Interviewer: The target is a DUF397 domain-containing protein from Nonomuraea, possibly a single domain of it.

Target sequence: MNLDDAAWRKATASGDNGQCVEVATNLPGIVAVRDSKDPDGPALVFTDEEWAGFLDGDGPGMNVATDLAGMVSLRKSGNPDGPALTFTDGEWVAFWDGVDKHEFDV

Starting minibinder sequence: PRMLRRVERNGRRIRIRLFRVEVRGVPMYWLLGILTRKGEQELFRRFLPADASEAEIQRAADELLQEALAAQ

A model of the two together, with the target as the first chain:
Amino acid sequence: MNLDDAAWRKATASGDNGQCVEVATNLPGIVAVRDSKDPDGPALVFTDEEWAGFLDGDGPGMNVATDLAGMVSLRKSGNPDGPALTFTDGEWVAFWDGVDKHEFDV
Amino acid sequence: PRMLRRVERNGRRIRIRLFRVEVRGVPMYWLLGILTRKGEQELFRRFLPADASEAEIQRAADELLQEALAAQ
């Protein structure tokens, strides 16, 4: 998957914080997610249908793991060998605030 | 993630979402509550077993909502 042309965006609630969930919706047919703290690291890639399902809660798109200390690990559903992204509770909260404001719709 | 509560009151916005998560490989429900006021955010969290009933989920959401409303 070639992501060189991805336009990475973060939720408005993240402000100027450089540590956040970044999402690219500008590439045809896909949505990409990465950790802004690791821009050379892996990205999770979803079809538009997978993304819509994840945002609406209607189906599998992402597996979420958390610990009691407030770390969130995110992996694409059905891809156990794929990469995992790790975020703090604050980064996760800012992302979902952006979703609530429709900032990442395709 | 499913929206369980969506409340706005006196300049405060409260959202409570339900996530299906894993904690140390064990499936759980994670209720994540976010109180937004004057540009500040406060988090409220509750975990339930993955076999929790809808009634148990709704009761936990009500309890979490009351915690968020009481936060001054």

Designer: All the structures and binding changes here are computed predictions, not measurements.

Interviewer: Does W30N undermine what the starting binder does well?

Designer: No, it builds on it, and predicted binding improves. The binder's Trp30, on strand 3, lies against the target's Thr66, Val72 and Trp92, while Asn30 makes no steady contact. Elsewhere, the binder's Pro1 gains a backbone hydrogen bond to target Gly57, and its Gln41 meets target Val93. Removing the bulky ring may let the partners settle together better. This variant becomes the template, the best design so far and the base for further edits.

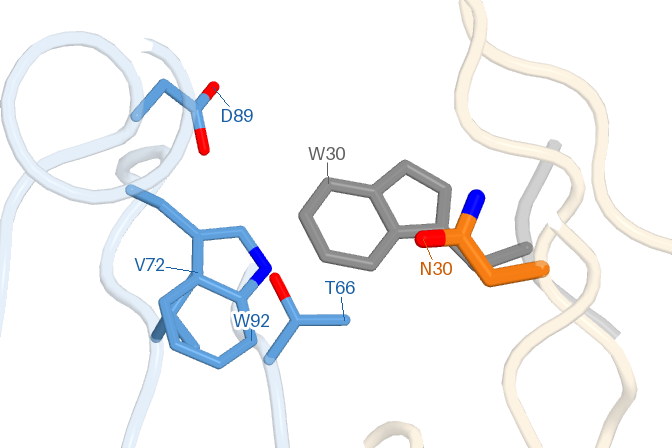
W30N near target Thr66, Val72, Asp89 and Trp92, with the old side chain gray, the new one orange and target residues blue. Here and below, any dashes link polar atoms that lie close in one sampled model; a bond that most other predictions lack is treated as absent in the text.

Interviewer: Could P1F/F19I weaken the interaction?

Designer: Yes, the prediction is that it does. At the binder's tip, Phe1 keeps Pro1's contacts with target Trp96 and Gly57, bonds to the backbone of Phe54, and reaches Leu55 and Val99. On strand 2, Ile19 keeps Phe19's contact with target Trp96 but loses Trp92. That loss could matter, but neither edit can be blamed alone.

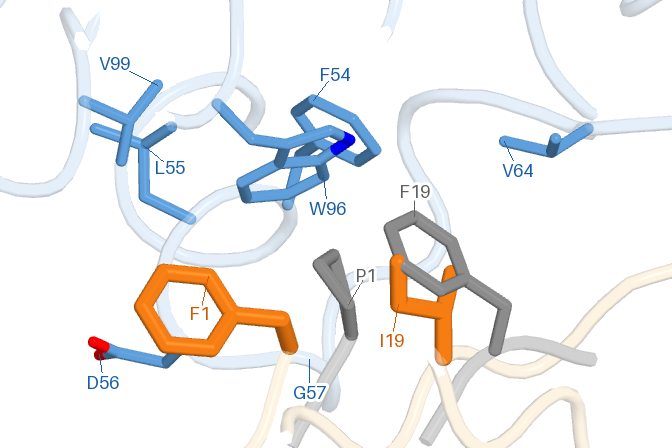
P1F/F19I with target Phe54, Leu55, Gly57, Trp96 and Val99.

Interviewer: Does T36N raise binding?

Designer: It doesn't; it lowers predicted binding. The binder's Thr36, on strand 3, hydrogen-bonds to Asp97 on a target helix, which Asn36 only grazes. The bond from binder Pro1 to target Gly57 also goes, though binder Arg45 gains one to target Thr66. Threonine's hydroxyl seems better placed for the aspartate than the longer amide.

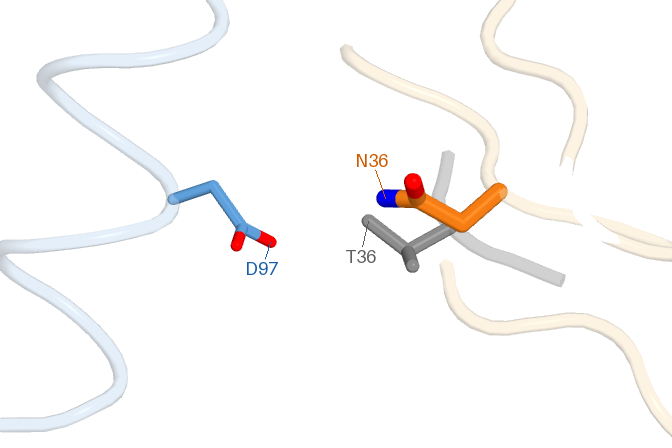
T36N beside target Asp97.

Interviewer: What happens to binding with R45H?

Designer: It is predicted to decrease. The binder's Arg45, on strand 4, forms a salt bridge with target Asp89, and His45 makes only a hydrogen bond there. Histidine is shorter and mostly uncharged, so it is probably a poorer partner for the carboxylate.

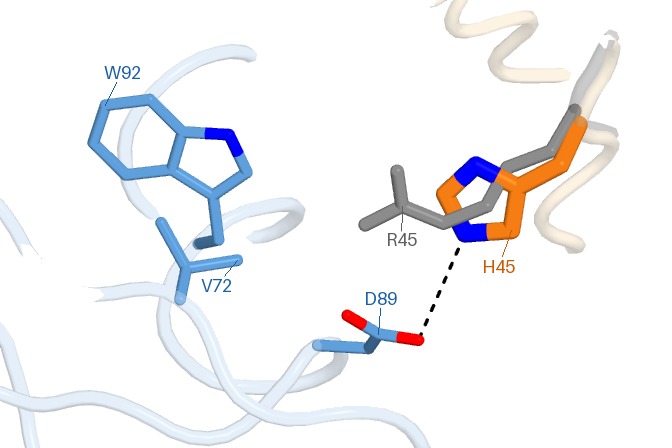
R45H with target Val72, Asp89 and Trp92.

Interviewer: Does R15Q undercut the template?

Designer: Yes, modelled binding falls. The binder's Arg15, on strand 2, rests against target Asp100, whereas Gln15 merely brushes Asp97. Binder Leu32 gains contacts with target Asp89 and Val93, but Pro1 lets go of target Phe54 and Gly57, and Gln41 of Val93. A positive charge beside this acidic patch may help hold the binder in position.

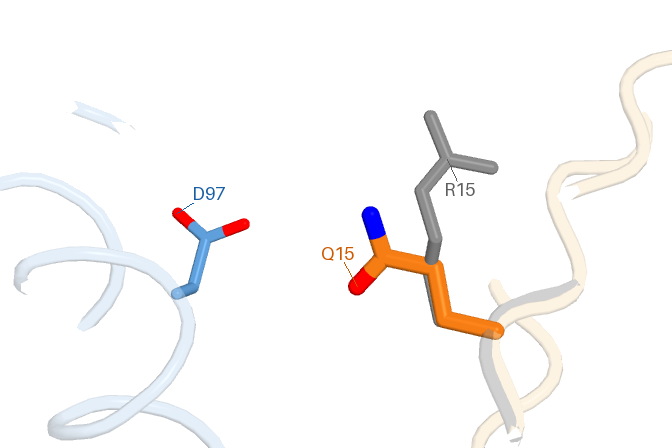
R15Q near target Asp97, with the old binder laid onto the new pose.

Interviewer: Could V23Q/R45Y weaken the interaction?

Designer: Yes, the prediction is far worse. In the template, Val23 on strand 2 hardly reaches target Thr66, and Arg45 pairs with target Asp89. The variant has no reliable pose, so I can't describe new contacts. Tyrosine cannot form that salt bridge, which is one plausible cause, but Gln23 may contribute.

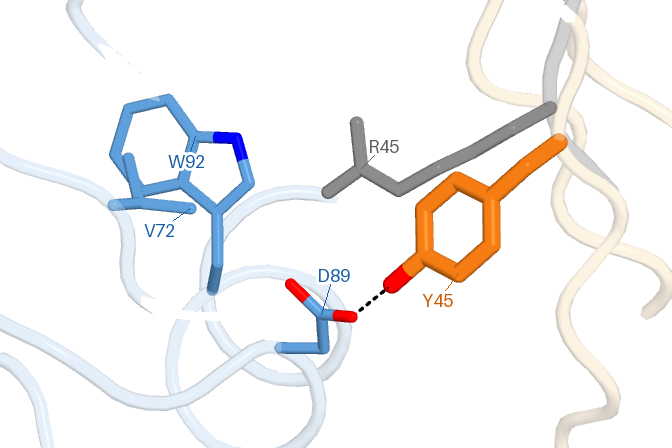
The R45Y edit with target Val72, Asp89 and Trp92.

Interviewer: Does R13N raise binding?

Designer: No, predicted binding drops. The binder's Arg13, on strand 2, only skims target Asp100 and Lys101. Asn13 has no lasting contact, while binder Gln41 gains a hydrogen bond to target Asp97. These small changes don't explain the drop.

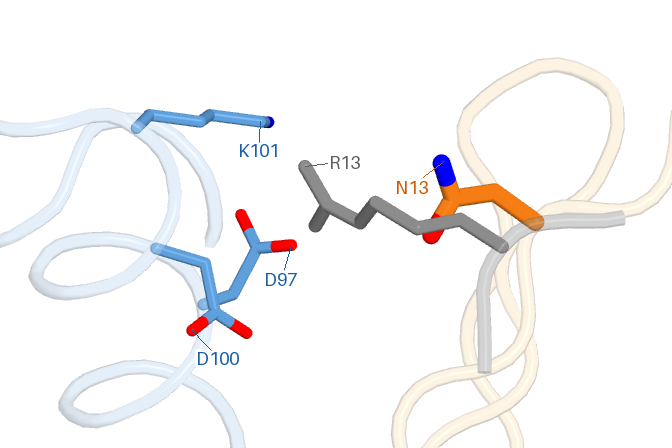
R13N with target Asp97, Asp100 and Lys101.

Interviewer: Suppose we introduce R17E. What happens?

Designer: Predicted binding falls sharply. The binder's Arg17, on strand 2, does two jobs, lying against target Trp96 and forming a salt bridge with Asp100. With Glu17, no dependable pose emerges. Reversing the charge presumably turns attraction to the aspartate into repulsion.

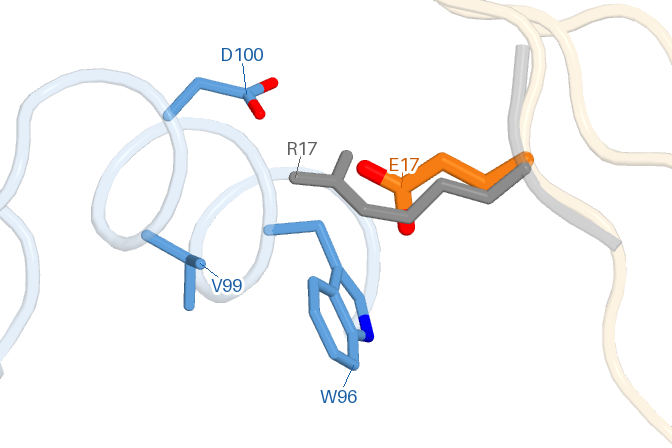
R17E with target Trp96, Val99 and Asp100, the variant laid onto the earlier design's pose.

Interviewer: Does R17L/F19W undermine the template?

Designer: Yes, severely, in the prediction. The binder's Arg17 and Phe19 both cover target Trp96, with Arg17 also reaching Asp100 and Phe19 reaching Trp92. The variant's placement is too uncertain to read contacts from. Leucine gives up the salt bridge and tryptophan may crowd the target's rings, but I can't separate the effects.

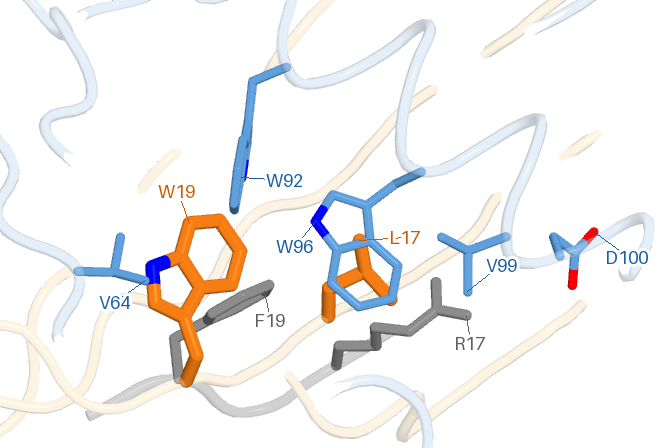
R17L/F19W with target Val64, Trp92, Trp96, Val99 and Asp100.

Interviewer: Could L43V weaken the interaction?

Designer: Unlikely; it is expected to stay similar. The binder's Leu43, on strand 4, touches target Asp89 and Val93, and the shorter Val43 keeps only Val93. Binder Gln41 loses Val93, while Glu22 and Val23 pick up target Ala65 and Thr66. A smaller hydrophobic side chain seems sufficient, though the template stays as it is.

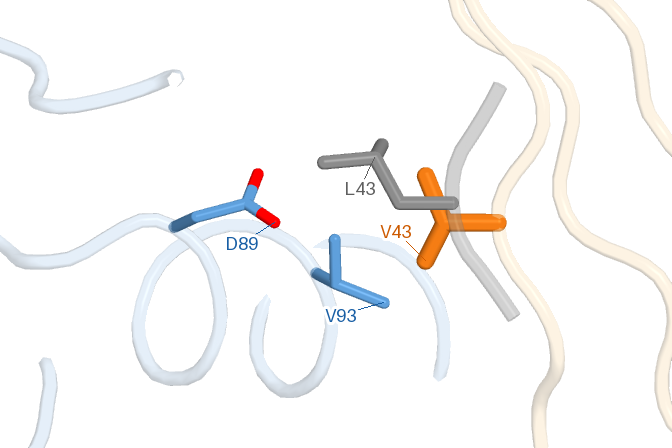
L43V with target Asp89 and Val93.

Interviewer: Does F47N raise binding?

Designer: It doesn't; predicted binding is flat, and the edit isn't kept. The binder's Phe47, on strand 4, leans on target Thr66, while Asn47 has no stable contact. The ring apparently adds little by touching that small, polar side chain.

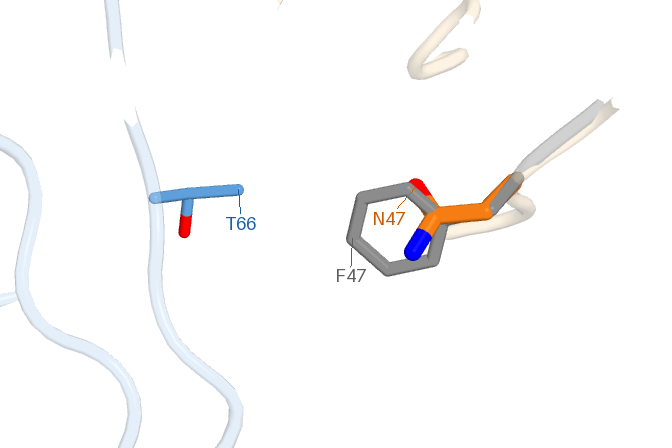
F47N beside target Thr66.

Interviewer: What happens with P1G/Q41L?

Designer: Predicted binding increases. The binder's Gly1 gives up proline's packing on target Phe54 and Trp96, but makes backbone hydrogen bonds to both Phe54 and Gly57. On strand 4, Leu41 keeps Gln41's contact with target Val93 and adds Asp97. Binder Arg17 also bonds to the backbone of target Leu55, and Leu32 reaches Trp96, although Phe19 loses Trp92. A flexible tip and a more hydrophobic face against the helix could each help. Both edits join the template.

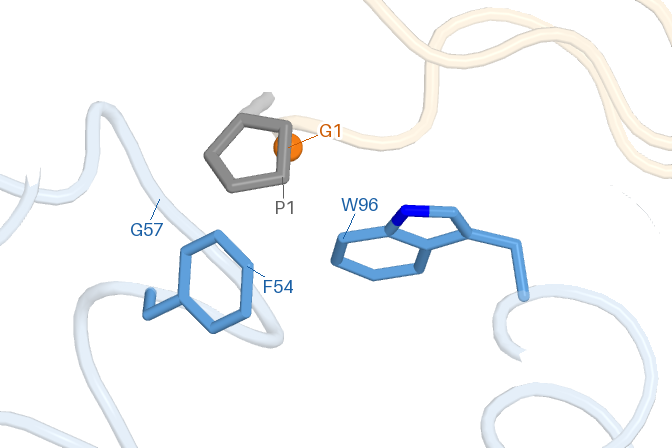
The P1G edit with target Phe54, Gly57 and Trp96.

Interviewer: Does E22D/V23I undermine the template?

Designer: No, it keeps pace in the prediction, without replacing it. Like Glu22, the binder's Asp22 touches target Ala65 and makes backbone hydrogen bonds with Val64 and Thr66. Ile23 adds target Thr66 to Val23's contact with Leu68. This strand pairing runs through the backbone, which probably explains why conservative edits matter little.

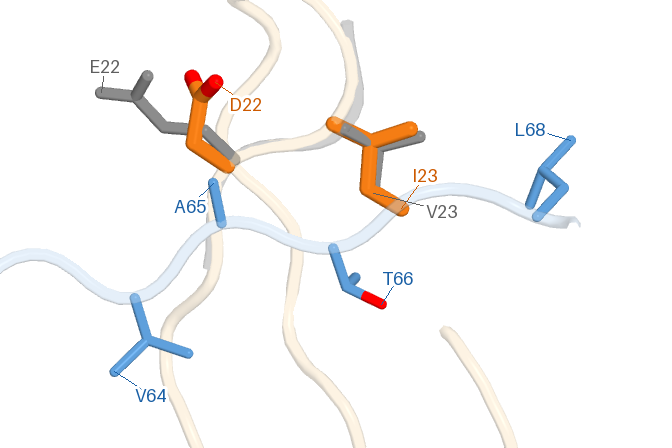
E22D/V23I with target Val64, Ala65, Thr66 and Leu68.

Interviewer: Could F19L weaken the interaction?

Designer: Unlikely; it is predicted to strengthen it. The binder's Leu19 sits against target Trp96, just as Phe19 does. Binder Leu32 now reaches target Trp92 and Glu22 hydrogen-bonds to Asn63, while Val23 loses Leu68 and Leu41 loses Val93. Leucine's shape may let its neighbours fit better. Size alone may not be the reason, since isoleucine here fares worse, albeit alongside P1F. F19L enters the template.

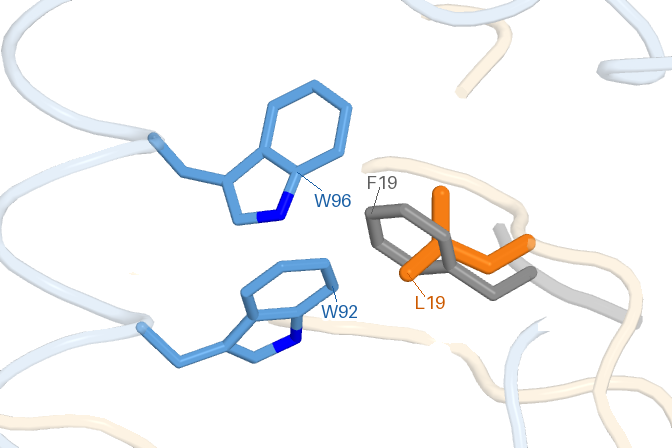
F19L with target Trp92 and Trp96.

Interviewer: Does R15H/R24E raise binding?

Designer: No, it lowers computed binding. The binder's His15 keeps Arg15's contact with target Asp100 and even adds a hydrogen bond. Loop position 24 scarcely meets target Thr66 with either side chain. Binder Leu32 loses target Trp92, while Val23 and Leu41 regain their contacts. Both edits remove positive charge, which may matter against an acidic target, but this pair alone can't show which is responsible.

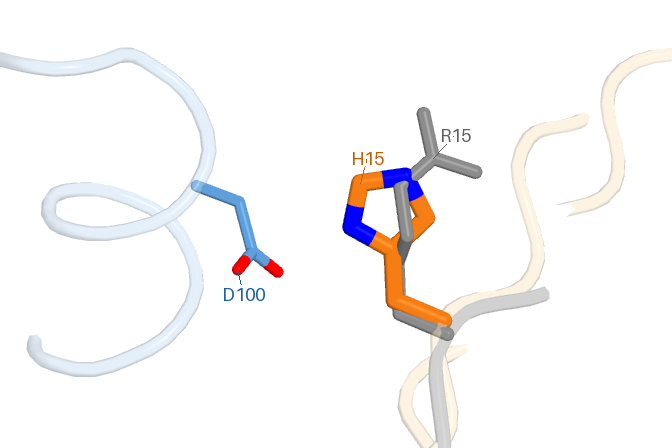
The R15H edit beside target Asp100.

Interviewer: And what happens with R24E alone?

Designer: Predicted binding stays put, as does the template. The binder's Glu24, like Arg24, is only just within reach of target Thr66, and Val21 loses its contact with that threonine. This points to R15H as the likely cause of the previous drop. Neither glutamine nor histidine seems to replace arginine's reach and charge at position 15.

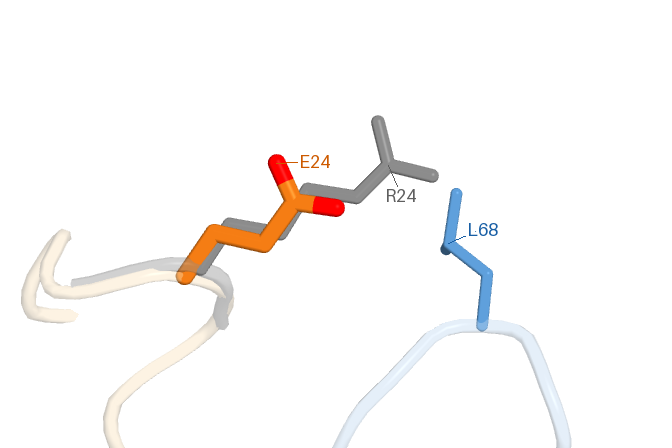
R24E near target Leu68.

Interviewer: Does L43M undermine the template?

Designer: No, it holds level in the prediction and isn't adopted. The binder's Met43 touches target Asp89 and Val93, as Leu43 does. Binder Val23 regains target Leu68, while Val21 loses Thr66 and Leu32 loses Trp92. Together with valine, this suggests the position accepts several hydrophobic shapes.

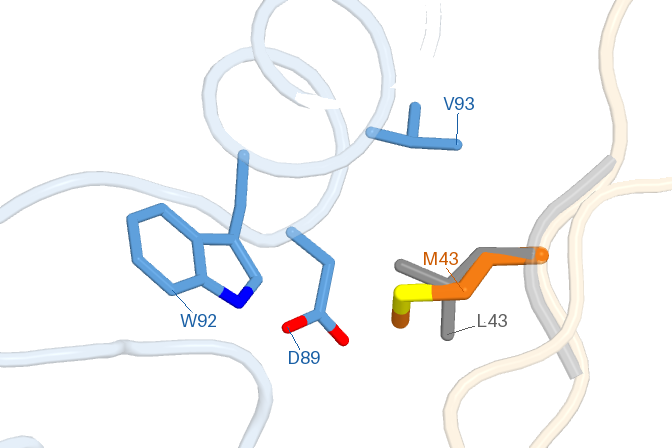
L43M with target Asp89, Trp92 and Val93.

Interviewer: Could R13V weaken the interaction?

Designer: Unlikely; the prediction stays similar, so the template stands. The binder's Arg13 just grazes target Lys101, and Val13 has no steady contact. The charge therefore looks dispensable. Valine favors strands more than asparagine does, which might explain their different outcomes, though the templates differ too.

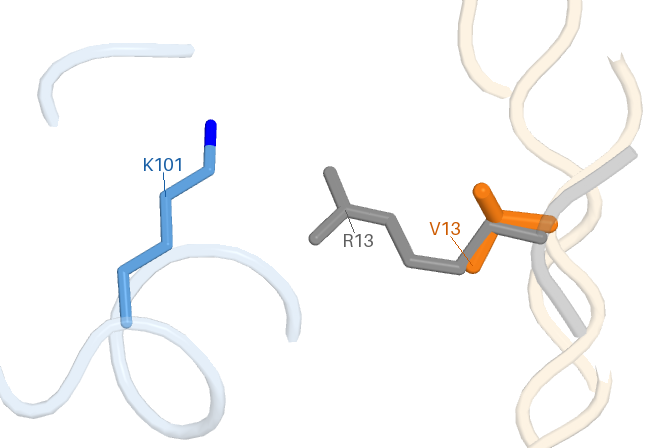
R13V near target Lys101.

Interviewer: Which design comes out best overall?

Designer: The one carrying P1G/F19L/W30N/Q41L. It is predicted to bind far better than the start, with a confidently modelled interface.

Final sequence: GRMLRRVERNGRRIRIRLLRVEVRGVPMYNLLGILTRKGELELFRRFLPADASEAEIQRAADELLQEALAAQ

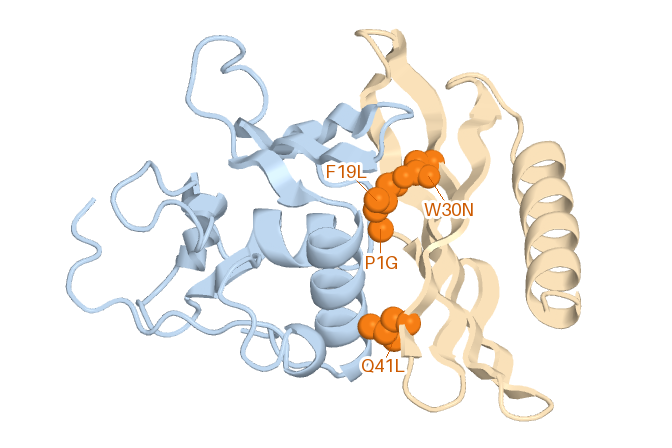
The whole final complex, with the target pale blue, the binder pale orange and side chains that differ from the start as orange spheres.

Interviewer: What does this target want from a binder?

Designer: The predictions favor a hydrophobic sheet face against the target's helix, flanked by arginines. The binder's Leu19, Leu32, Ile34 and Leu43 cover target Trp92, Val93 and Trp96, with Leu41 against Asp97. Binder Arg17 forms a salt bridge with target Asp100, Arg15 lies beside that aspartate, and Arg45 pairs with Asp89. Threonine is also preferred to asparagine at binder position 36.

Backbone hydrogen bonds secure the edges, from binder Glu22 to target Val64 and Thr66, and from binder Gly1 to target Phe54 and Gly57. Binder positions 24 and 47 look tolerant, and 43 accepts valine or methionine.

The predictions argue against replacing those three arginines, above all with an acid at 17, and against asparagine at 13. They also discourage bulk for its own sake: the binder does better with leucine than phenylalanine at 19, and with asparagine than tryptophan at 30.